The target is a secondary thiamine-phosphate synthase from Gammaproteobacteria, and the sequence used may be one domain of it. The site lies where the end of a helix (E25, R26, V28, A29, Q30) runs through a loop (Q31, P32, I33) into a strand at T34, with a second loop (A107, G108, Q109) alongside.

Target sequence: MHSASTVLSLQTRGGQLVEFTTELERWVAQQPITEGLCSVWLRHTSAGLIVCENADPDVQRDLRRYLWDLVPDGDTRFVHTAEGPDDMPAHVRSVLTGCQLSIPIIAGQLQLGTWQGVFVWEFRAQSHRRTLAVSLLGV

The binder is a nanobody, and both chains are numbered sequentially as shown, not by an antibody scheme.

Starting binder sequence: DVQLQESGGGLVQAGGSLRLSCAASGSVSSFPSMGWWRQAPGKEREFVARIIKRTDTYLADSVKGRFTISIDSAENTLALQMNRLKPEDTAVYYCFAANSRGYWGQGTQVTVSS

Folding the sequences together gives this model.
Amino acid sequence: MHSASTVLSLQTRGGQLVEFTTELERWVAQQPITEGLCSVWLRHTSAGLIVCENADPDVQRDLRRYLWDLVPDGDTRFVHTAEGPDDMPAHVRSVLTGCQLSIPIIAGQLQLGTWQGVFVWEFRAQSHRRTLAVSLLGV
Amino acid sequence: DVQLQESGGGLVQAGGSLRLSCAASGSVSSFPSMGWWRQAPGKEREFVARIIKRTDTYLADSVKGRFTISIDSAENTLALQMNRLKPEDTAVYYCFAANSRGYWGQGTQVTVSS
């Protein structure tokens, strides 16, 4: 049984989808693992962790527009306003998108499809440094 | 039962080159993932290079630009070309191959003298 863990740190700009597919694949490739599970945990409540198409930038543009329309900054339904108009919307977006990925490893390879990328999605307007805990367990 | 056999190790002067080979008892094409790890005396086994889907290559930062990993289809082997060798590269080099299981070779000694 092999286990390994690491922490990834990503710099974000407001609203940005930051792909870390290559970094994750590179780290997993360094582990002598054949069959298992790679778990990724985003250690934040105002950003998201998603699998998304990474081939067409228009997909990301449309997703961004759609999500901000669905959960707009400054929505007057929110009573939590002490941290600005984008804070509570960022939390809602985070709840909707989640903070965890579980990616199978088969024959030593992460099972991402050809166009699947893994992304941290910045839901606040300002830049942040976002951290991911990554663990794998398998044979 | 899969058997992996490394060859091509030996003694070489710093700045020199070696080519390691790893043969599998079956076909190397049956392994979606193959690679090389190394272990120096008193140290943990460390990653050197890996090739996935016979085309996607990954190298440790310490060997980038000096080492190349490839599949030699004609010889049915995994190869590690090691150039501009340094004393720090001295280690036992192990072949690793993965399909539904993981397999290790017995290792081949590489010694780089200053």
């Amino acid at each position: 049984m092999h286990s390994a863990s690491t922490v990834l740190s990503l710099q974000t700009r407001g609203g940005q989808l930051v792909e870390f597919t290559t970094e994750l694949e590179r780290w997993v490739a360094q582990q002598p693992i054949t069959e298992g599970l790679c778990s990724v945990w985003l250690r934040h409540t105002s950003a998201g962790l998603i699998v998304c198409e990474n081939a067409d930038p228009d997909v990301q543009r449309d997703l961004r527009r759609y999500l901000w329309d669905l959960v707009p900054d400054g929505d007057t339904r929110f009573v939590h306003t002490a941290e600005g108009p984008d804070d509570m919307p960022a939390h809602v977006r985070s709840v909707l998108t989640g903070c965890q990925l579980s990616i199978p490893i088969i024959a030593g390879q992460l099972q991402l499809g050809t166009w699947q990328g893994v992304f941290v999605w910045e839901f606040r307007a300002q830049s942040h440094r976002r951290t991911l805990a990554v663990s794998l367990l398998g044979v | 039962d899969v058997q992996l056999q490394e060859s091509g190790g030996g003694l070489v002067q710093a700045g020199g080159s070696l080519r390691l080979s790893c043969a599998a008892s079956g076909s190397v094409s049956s392994f979606p993932s193959m690679g090389w790890w190394r272990q120096a005396p008193g140290k943990e086994r460390e990653f050197v290079a890996r090739i996935i889907k016979r085309t996607d290559t990954y190298l440790a930062d310490s060997v980038k630009g000096r080492f190349t990993i490839s599949i030699d289809s004609a010889e049915n082997t995994l190869a590690l070309q090691m150039n501009r060798l340094k004393p720090e590269d001295t280690a036992v080099y192990y072949c690793f191959a993965a399909n539904s299981r993981g397999y290790w070779g017995q290792g081949t000694q590489v010694t780089v003298s200053s």

Structures and binding effects alike were computed, and none has been tested in the laboratory. In the starting model, the binder's R50 hydrogen-bonded to the target backbone at A29, Q31 and I33. I52 and K53 lay against Q109, Y58 covered R26 and A29, and A98 met T34. Framework residues W37 and W104, with P32 and F96 from CDR1 and CDR3, added further contacts. Each mutant below was built on the parent sequence, the best design up to that point, and replaced it only if predicted to bind better.

The first mutant was R50K/I52V/S100T, with two changes in CDR2 and one in CDR3. It was far less likely to bind, by the model, and the parent sequence stayed. R50 had held three backbone positions on the target, I52 had covered Q109, and S100 had only grazed T34 and E35. The mutant gave no dependable placement, so its new contacts cannot be read. Lysine keeps the positive charge but has a single amine in place of arginine's larger hydrogen-bonding group, which may have mattered most.

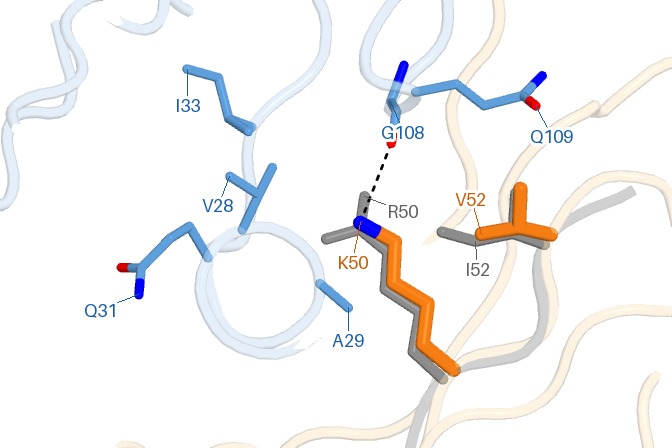
R50K and I52V near target residues V28, A29, Q31, I33, G108 and Q109, with old side chains gray, new ones orange and the target blue. Each close-up shows one of several predicted models, with close polar atoms joined by dashes; the text goes by what most predictions agree on, which may be fewer bonds.

Next came I52F/Y58V, both in CDR2. This mutant was predicted to bind better and became the parent sequence. F52 now reached A29 and G108 as well as Q109, while V58 kept A29 but gave up R26. The backbone of L59 gained a hydrogen bond to R26, and R50 lost its packing against A29 but kept its hydrogen bonds. The larger, nonpolar phenylalanine probably suited this surface, though the two changes were not separated.

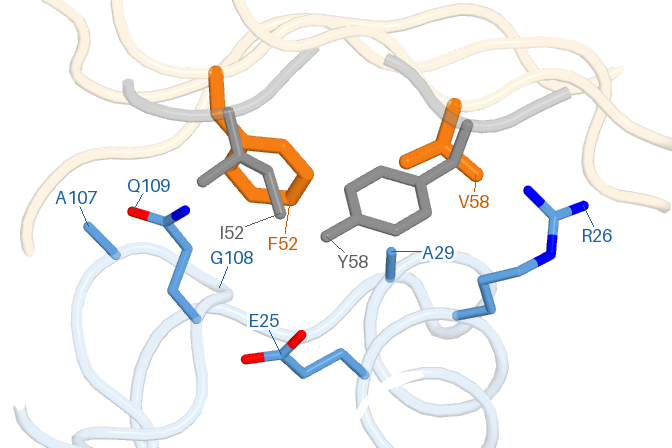
I52F and Y58V beside target residues E25, R26, A29, A107, G108 and Q109.

R50Y/R101H paired a CDR2 change with one in CDR3. Predicted affinity was far lower. R50 had been bonded to the backbone of A29, Q31 and I33, whereas R101 had made only slight contact with T34. The mutant's pose was too uncertain to show what replaced them. Tyrosine is large, but its one hydroxyl probably could not stand in for arginine's several hydrogen bonds.

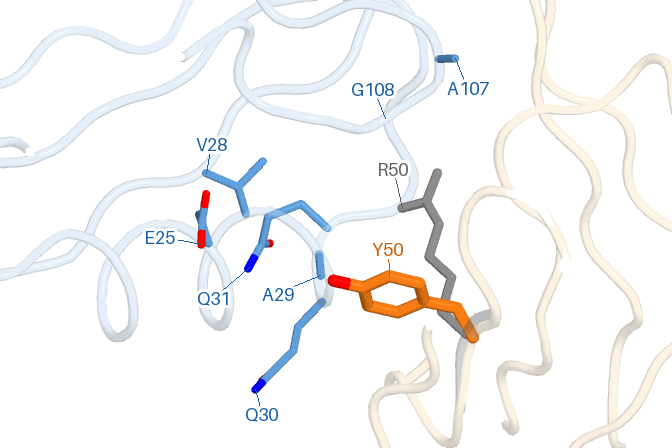
R50Y laid onto the earlier design's pose, near target residues E25, V28, A29, Q30, Q31, A107 and G108.

In R50M/F52Q, two neighboring CDR2 contacts changed together. The modelled interface deteriorated severely, with no trustworthy arrangement of the chains. Methionine cannot make the hydrogen bonds R50 made, and glutamine puts a polar group where F52 had rested on A29, G108 and Q109. Either loss could plausibly have contributed; the mutant does not say which weighed more.

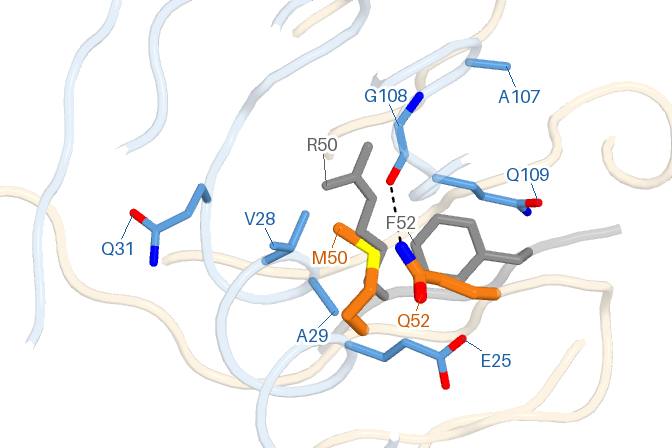
R50M and F52Q near target residues E25, V28, A29, Q31, A107, G108 and Q109.

K53S/F96W/S100R spread its changes over CDR2 and CDR3. The mutant was predicted to bind much more weakly. K53 had no lasting target contact in this parent sequence, F96 sat against the target's P32, and S100 lightly touched T34, E35 and V139. An arginine near E35 might look attractive on charge alone, but the model gave no reliable pose in which to check for a pairing. The cause therefore stays open among the three changes.

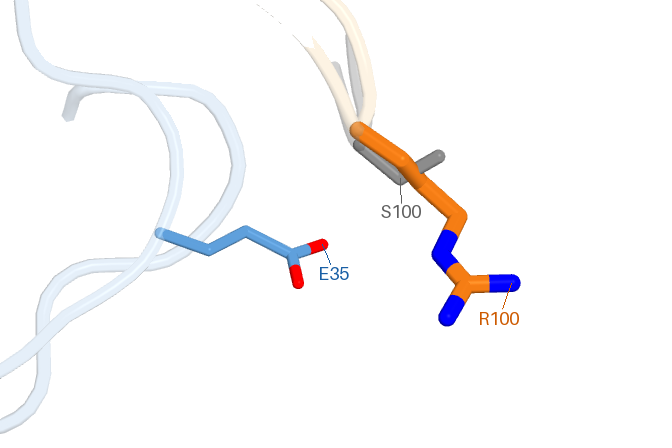
S100R beside target residue E35.

F52D/R101G was the next mutant. By the model, it was far less likely to bind. F52 had covered A29, G108 and Q109, while R101 had been a marginal neighbor of T34. Aspartate is small and charged, a poor substitute for an aromatic ring against A29, and this is the likelier source of the loss. With no settled pose, that remains an inference.

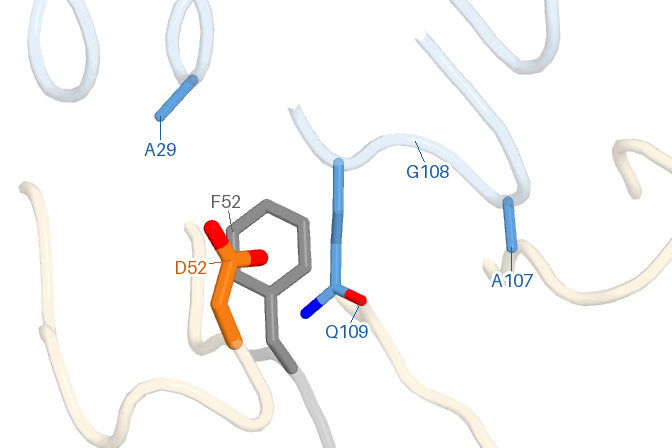
F52D near target residues A29, A107, G108 and Q109.

L59H/G102Y altered one residue at the end of CDR2 and one in CDR3. Predicted affinity fell sharply. L59 had bonded to R26 through its own backbone, so its side chain was not the bonding group, and G102 had only brushed T34. Tyrosine is far bulkier than glycine and may not have fitted so close to the strand. The model could not place the mutant well enough to test this.

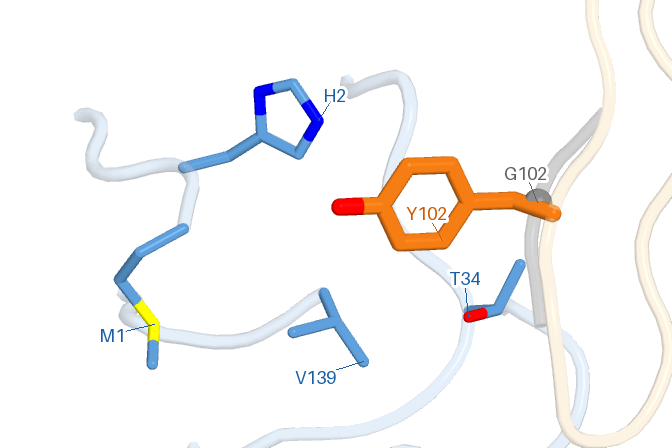
G102Y laid onto the earlier design's pose, near target residues M1, H2, T34 and V139.

R50Q/A98H joined a CDR2 change to one in CDR3. It was predicted to bind far worse. R50 had held the backbone of A29, Q31 and I33, and A98 had packed against T34. Glutamine can still form hydrogen bonds, but it is shorter than arginine and uncharged, so it may not have covered all three positions. Histidine's part is unknown, since no firm pose emerged.

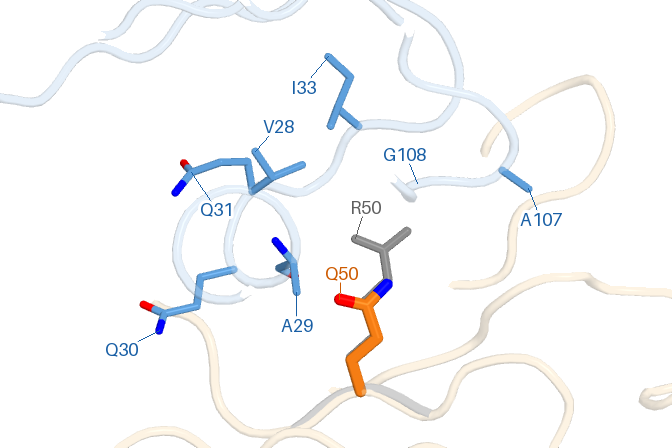
R50Q laid onto the earlier design's pose, near target residues V28, A29, Q30, Q31, I33, A107 and G108.

The mutant F52V/V58T/S100D made two changes in CDR2 and one in CDR3. The modelled interface became very much worse. F52 had spanned A29, G108 and Q109, V58 had touched A29, and S100 had been close to T34 and E35. Valine offers less surface than phenylalanine, and an aspartate near E35 would bring like charges together. Both are reasonable suspects, but the pose was not secure enough to choose.

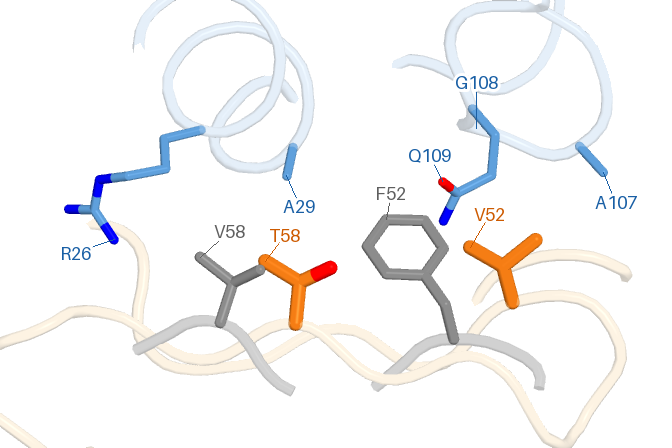
F52V and V58T beside target residues R26, A29, A107, G108 and Q109.

R50L/L59V changed two CDR2 residues to plain hydrocarbon side chains. The mutant was predicted to bind far more weakly. L59 had used its backbone to reach R26, which valine could in principle still do. Leucine at 50, however, cannot form the side-chain hydrogen bonds to A29, Q31 and I33, and that is the more probable reason. No confident model was available to confirm it.

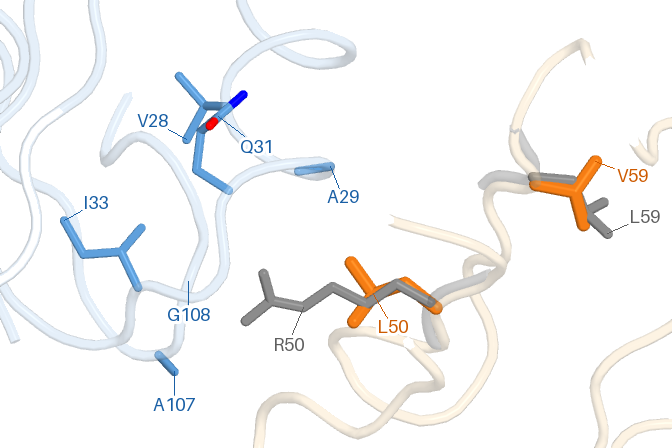
R50L and L59V laid onto the earlier design's pose, near target residues V28, A29, Q31, I33, A107 and G108.

R54S/V58Y left F52 in place and restored tyrosine at 58. It was more likely to bind, by the model, and became the new parent sequence. Y58 again covered both R26 and A29, where V58 had met only A29. S54 came within slight reach of Q109, while the L59 backbone bond to R26 disappeared. The broader aromatic contact of tyrosine may have outweighed that loss, although R54S could also have helped.

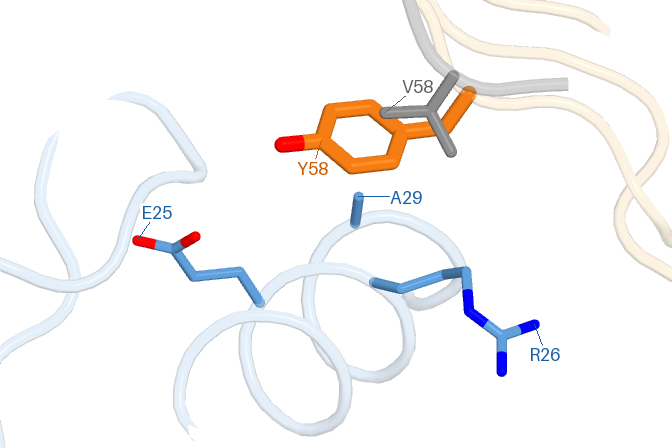
V58Y beside target residues E25, R26 and A29.

P32A/A98I/N99Y made one change in CDR1 and two in CDR3. Predicted affinity was higher, and all three changes were carried forward. I98 kept T34 and added A107, whereas A32 lost most of the binder's earlier contact with A107 at that position. N99 had grazed T34 and E35, but Y99 had no steady contact. G102 gained a backbone hydrogen bond to T34, while R50 lost its bond to I33. Isoleucine's larger nonpolar surface is a plausible benefit, not an isolated one.

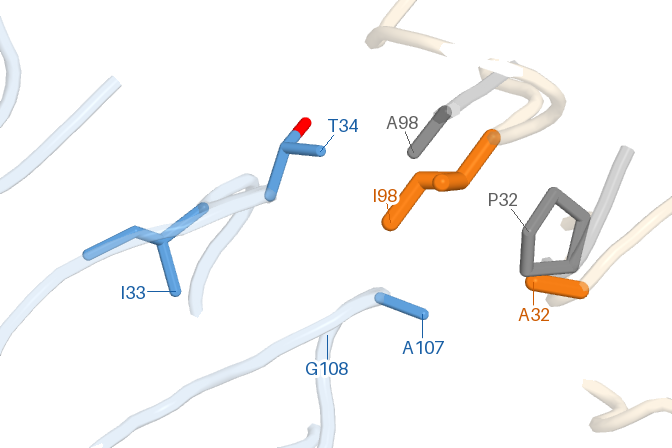
P32A and A98I near target residues I33, T34, A107 and G108.

In Y58H/G102V, one change was in CDR2 and the other in CDR3. The mutant was predicted to bind much worse. Y58 had lain over R26 and A29, and the backbone of G102 had been bonded to T34. Histidine is smaller than tyrosine, and valine adds bulk where glycine had none; either might have disturbed the fit. The uncertain pose left the two effects unresolved.

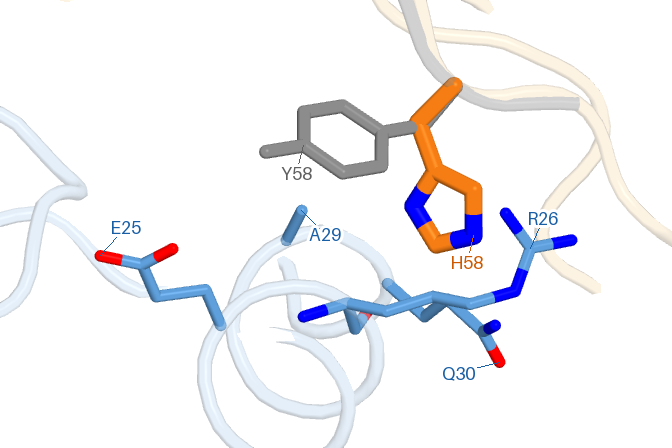
Y58H laid onto the earlier design's pose, near target residues E25, R26, A29 and Q30.

R50H/I98F put an aromatic ring at each of two contact positions. By the model, binding was far less likely. R50 was still bonded to the backbone of A29 and Q31, and I98 packed on T34 and A107. Histidine can hydrogen-bond, but with a shorter reach than arginine, which may explain part of the loss. Whether phenylalanine was too large at 98 could not be judged without a reliable pose.

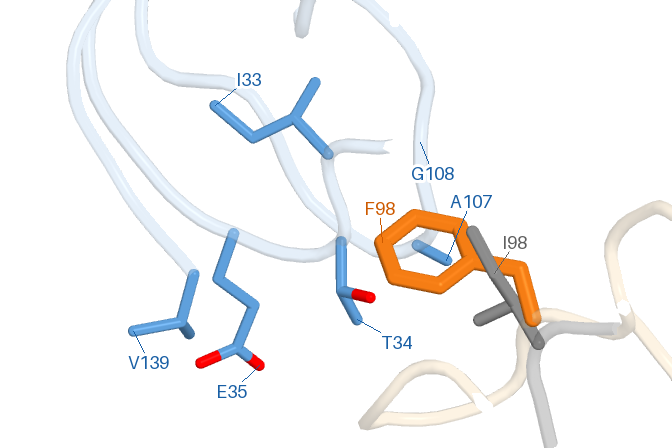
I98F laid onto the earlier design's pose, near target residues I33, T34, E35, A107, G108 and V139.

T55G/D56T changed two neighboring CDR2 residues. The mutant was predicted to bind more tightly, and it became the parent sequence. Neither position had a steady target contact before or after, and no other contact shifted noticeably. The contacts therefore do not explain the gain.

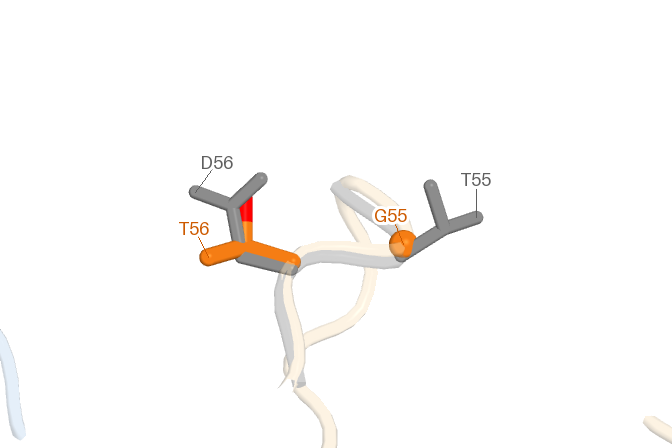
T55G and D56T, with no target residue close enough to be drawn.

R50L/F52L placed leucine at two adjacent contact positions in CDR2. The modelled interface deteriorated drastically. R50 had supplied hydrogen bonds to the backbone of A29 and Q31, and F52 had covered A29, G108 and Q109. Leucine is nonpolar but cannot make those bonds, and it lacks phenylalanine's aromatic ring. The pair probably lost on the first count at least, though no dependable pose showed how.

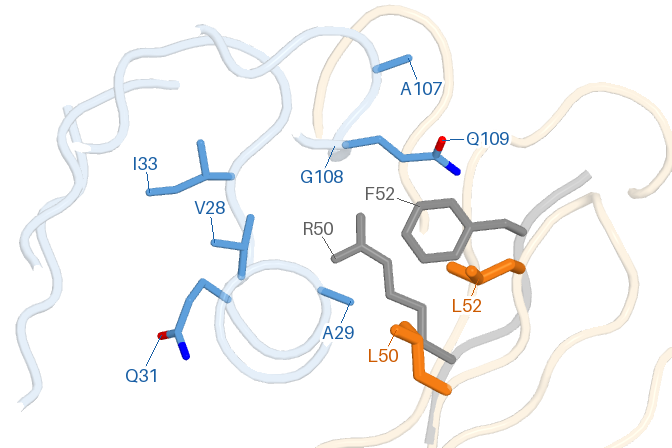
R50L and F52L near target residues V28, A29, Q31, I33, A107, G108 and Q109.

F52Y/G102D changed CDR2 and CDR3 together. Predicted affinity was far lower, even though many contacts could still be read. Y52 stayed on A29 and Q109 and hydrogen-bonded to the backbone of G108, and Y58 added contact with E25. D102, however, only skimmed T34, and the backbone bond made by G102 was gone. That loss may have contributed, but the contacts do not account for so large a drop.

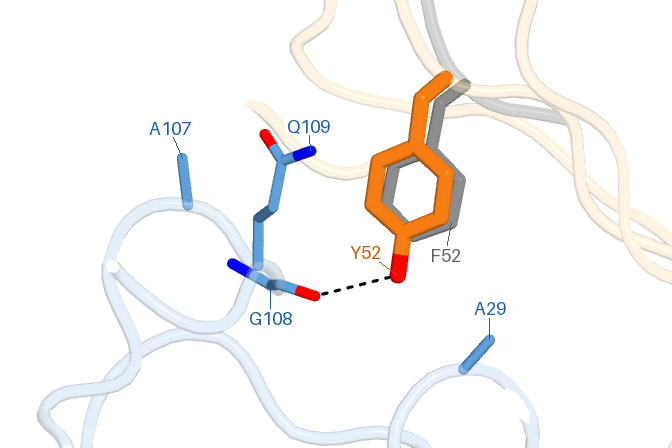
F52Y beside target residues A29, A107, G108 and Q109.

F31L/I98Q combined a CDR1 change with one in CDR3. It was less likely to bind, by the model, though the fall was smaller than a collapse. Neither F31 nor L31 touched the target steadily. Q98 still met T34 and A107, but the G102 backbone bond to T34 was lost. Glutamine's polar end may suit this contact less well than isoleucine, with the share due to F31L unknown.

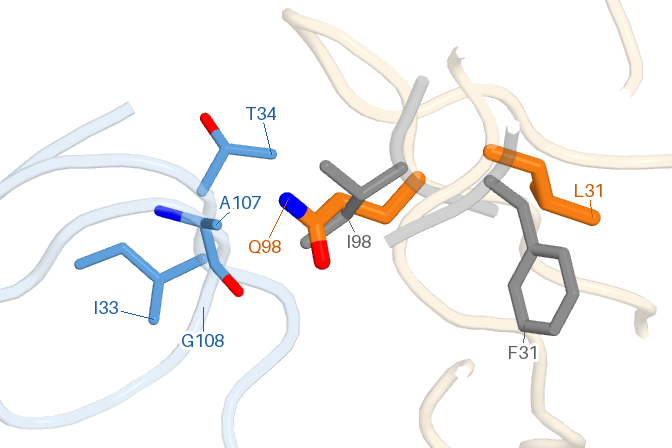
F31L and I98Q near target residues I33, T34, A107 and G108.

The best design was therefore the T55G/D56T mutant, which also carried I52F, R54S, P32A, A98I and N99Y, with Y58 back as in the start. It was predicted to bind far better than the starting sequence.

Final binder sequence: DVQLQESGGGLVQAGGSLRLSCAASGSVSSFASMGWWRQAPGKEREFVARIFKSGTTYLADSVKGRFTISIDSAENTLALQMNRLKPEDTAVYYCFAIYSRGYWGQGTQVTVSS

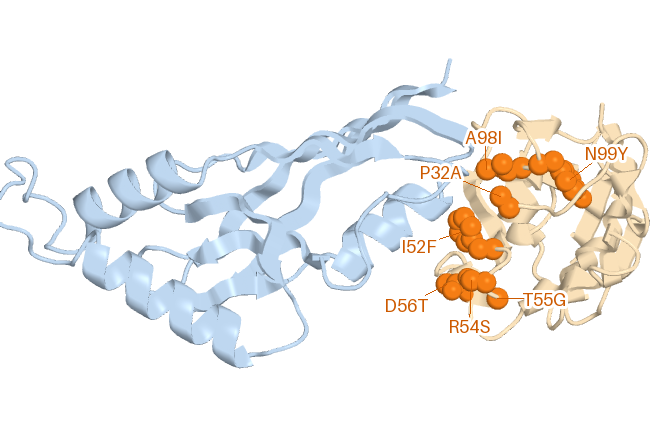
The whole final complex, with the target pale blue, the binder pale orange and the side chains that differ from the start as orange spheres.

The predictions favor a binder that treats the helix end and the two loops as one surface. At 50 they favor arginine, whose side chain bonds to the backbone of A29 and Q31; lysine, glutamine, histidine, tyrosine, methionine and leucine all came out far worse, though always alongside another change. At 52 they favor phenylalanine over A29, G108 and Q109. Valine, leucine, glutamine, aspartate and tyrosine there all belonged to losing mutants, but none was tried alone.

Tyrosine at 58 is favored for covering R26 and A29; valine was tolerated when I52F arrived with it. At 98, a mid-sized nonpolar side chain such as isoleucine suits T34 and A107, while histidine, phenylalanine and glutamine appeared only in weaker mutants. Glycine at 102 looks worth keeping for its backbone bond to T34, as does F96 against the target's P32, on thinner evidence. Framework W37, F47 and W104 complete the contact with Q30, Q31 and P32, and D61 forms a salt bridge with R26; none of these was varied. What the predictions advise against is giving up R50, or putting polar or charged groups at 52. The gain from 55 and 56 is a reminder that residues away from the target can matter for reasons the contacts do not show.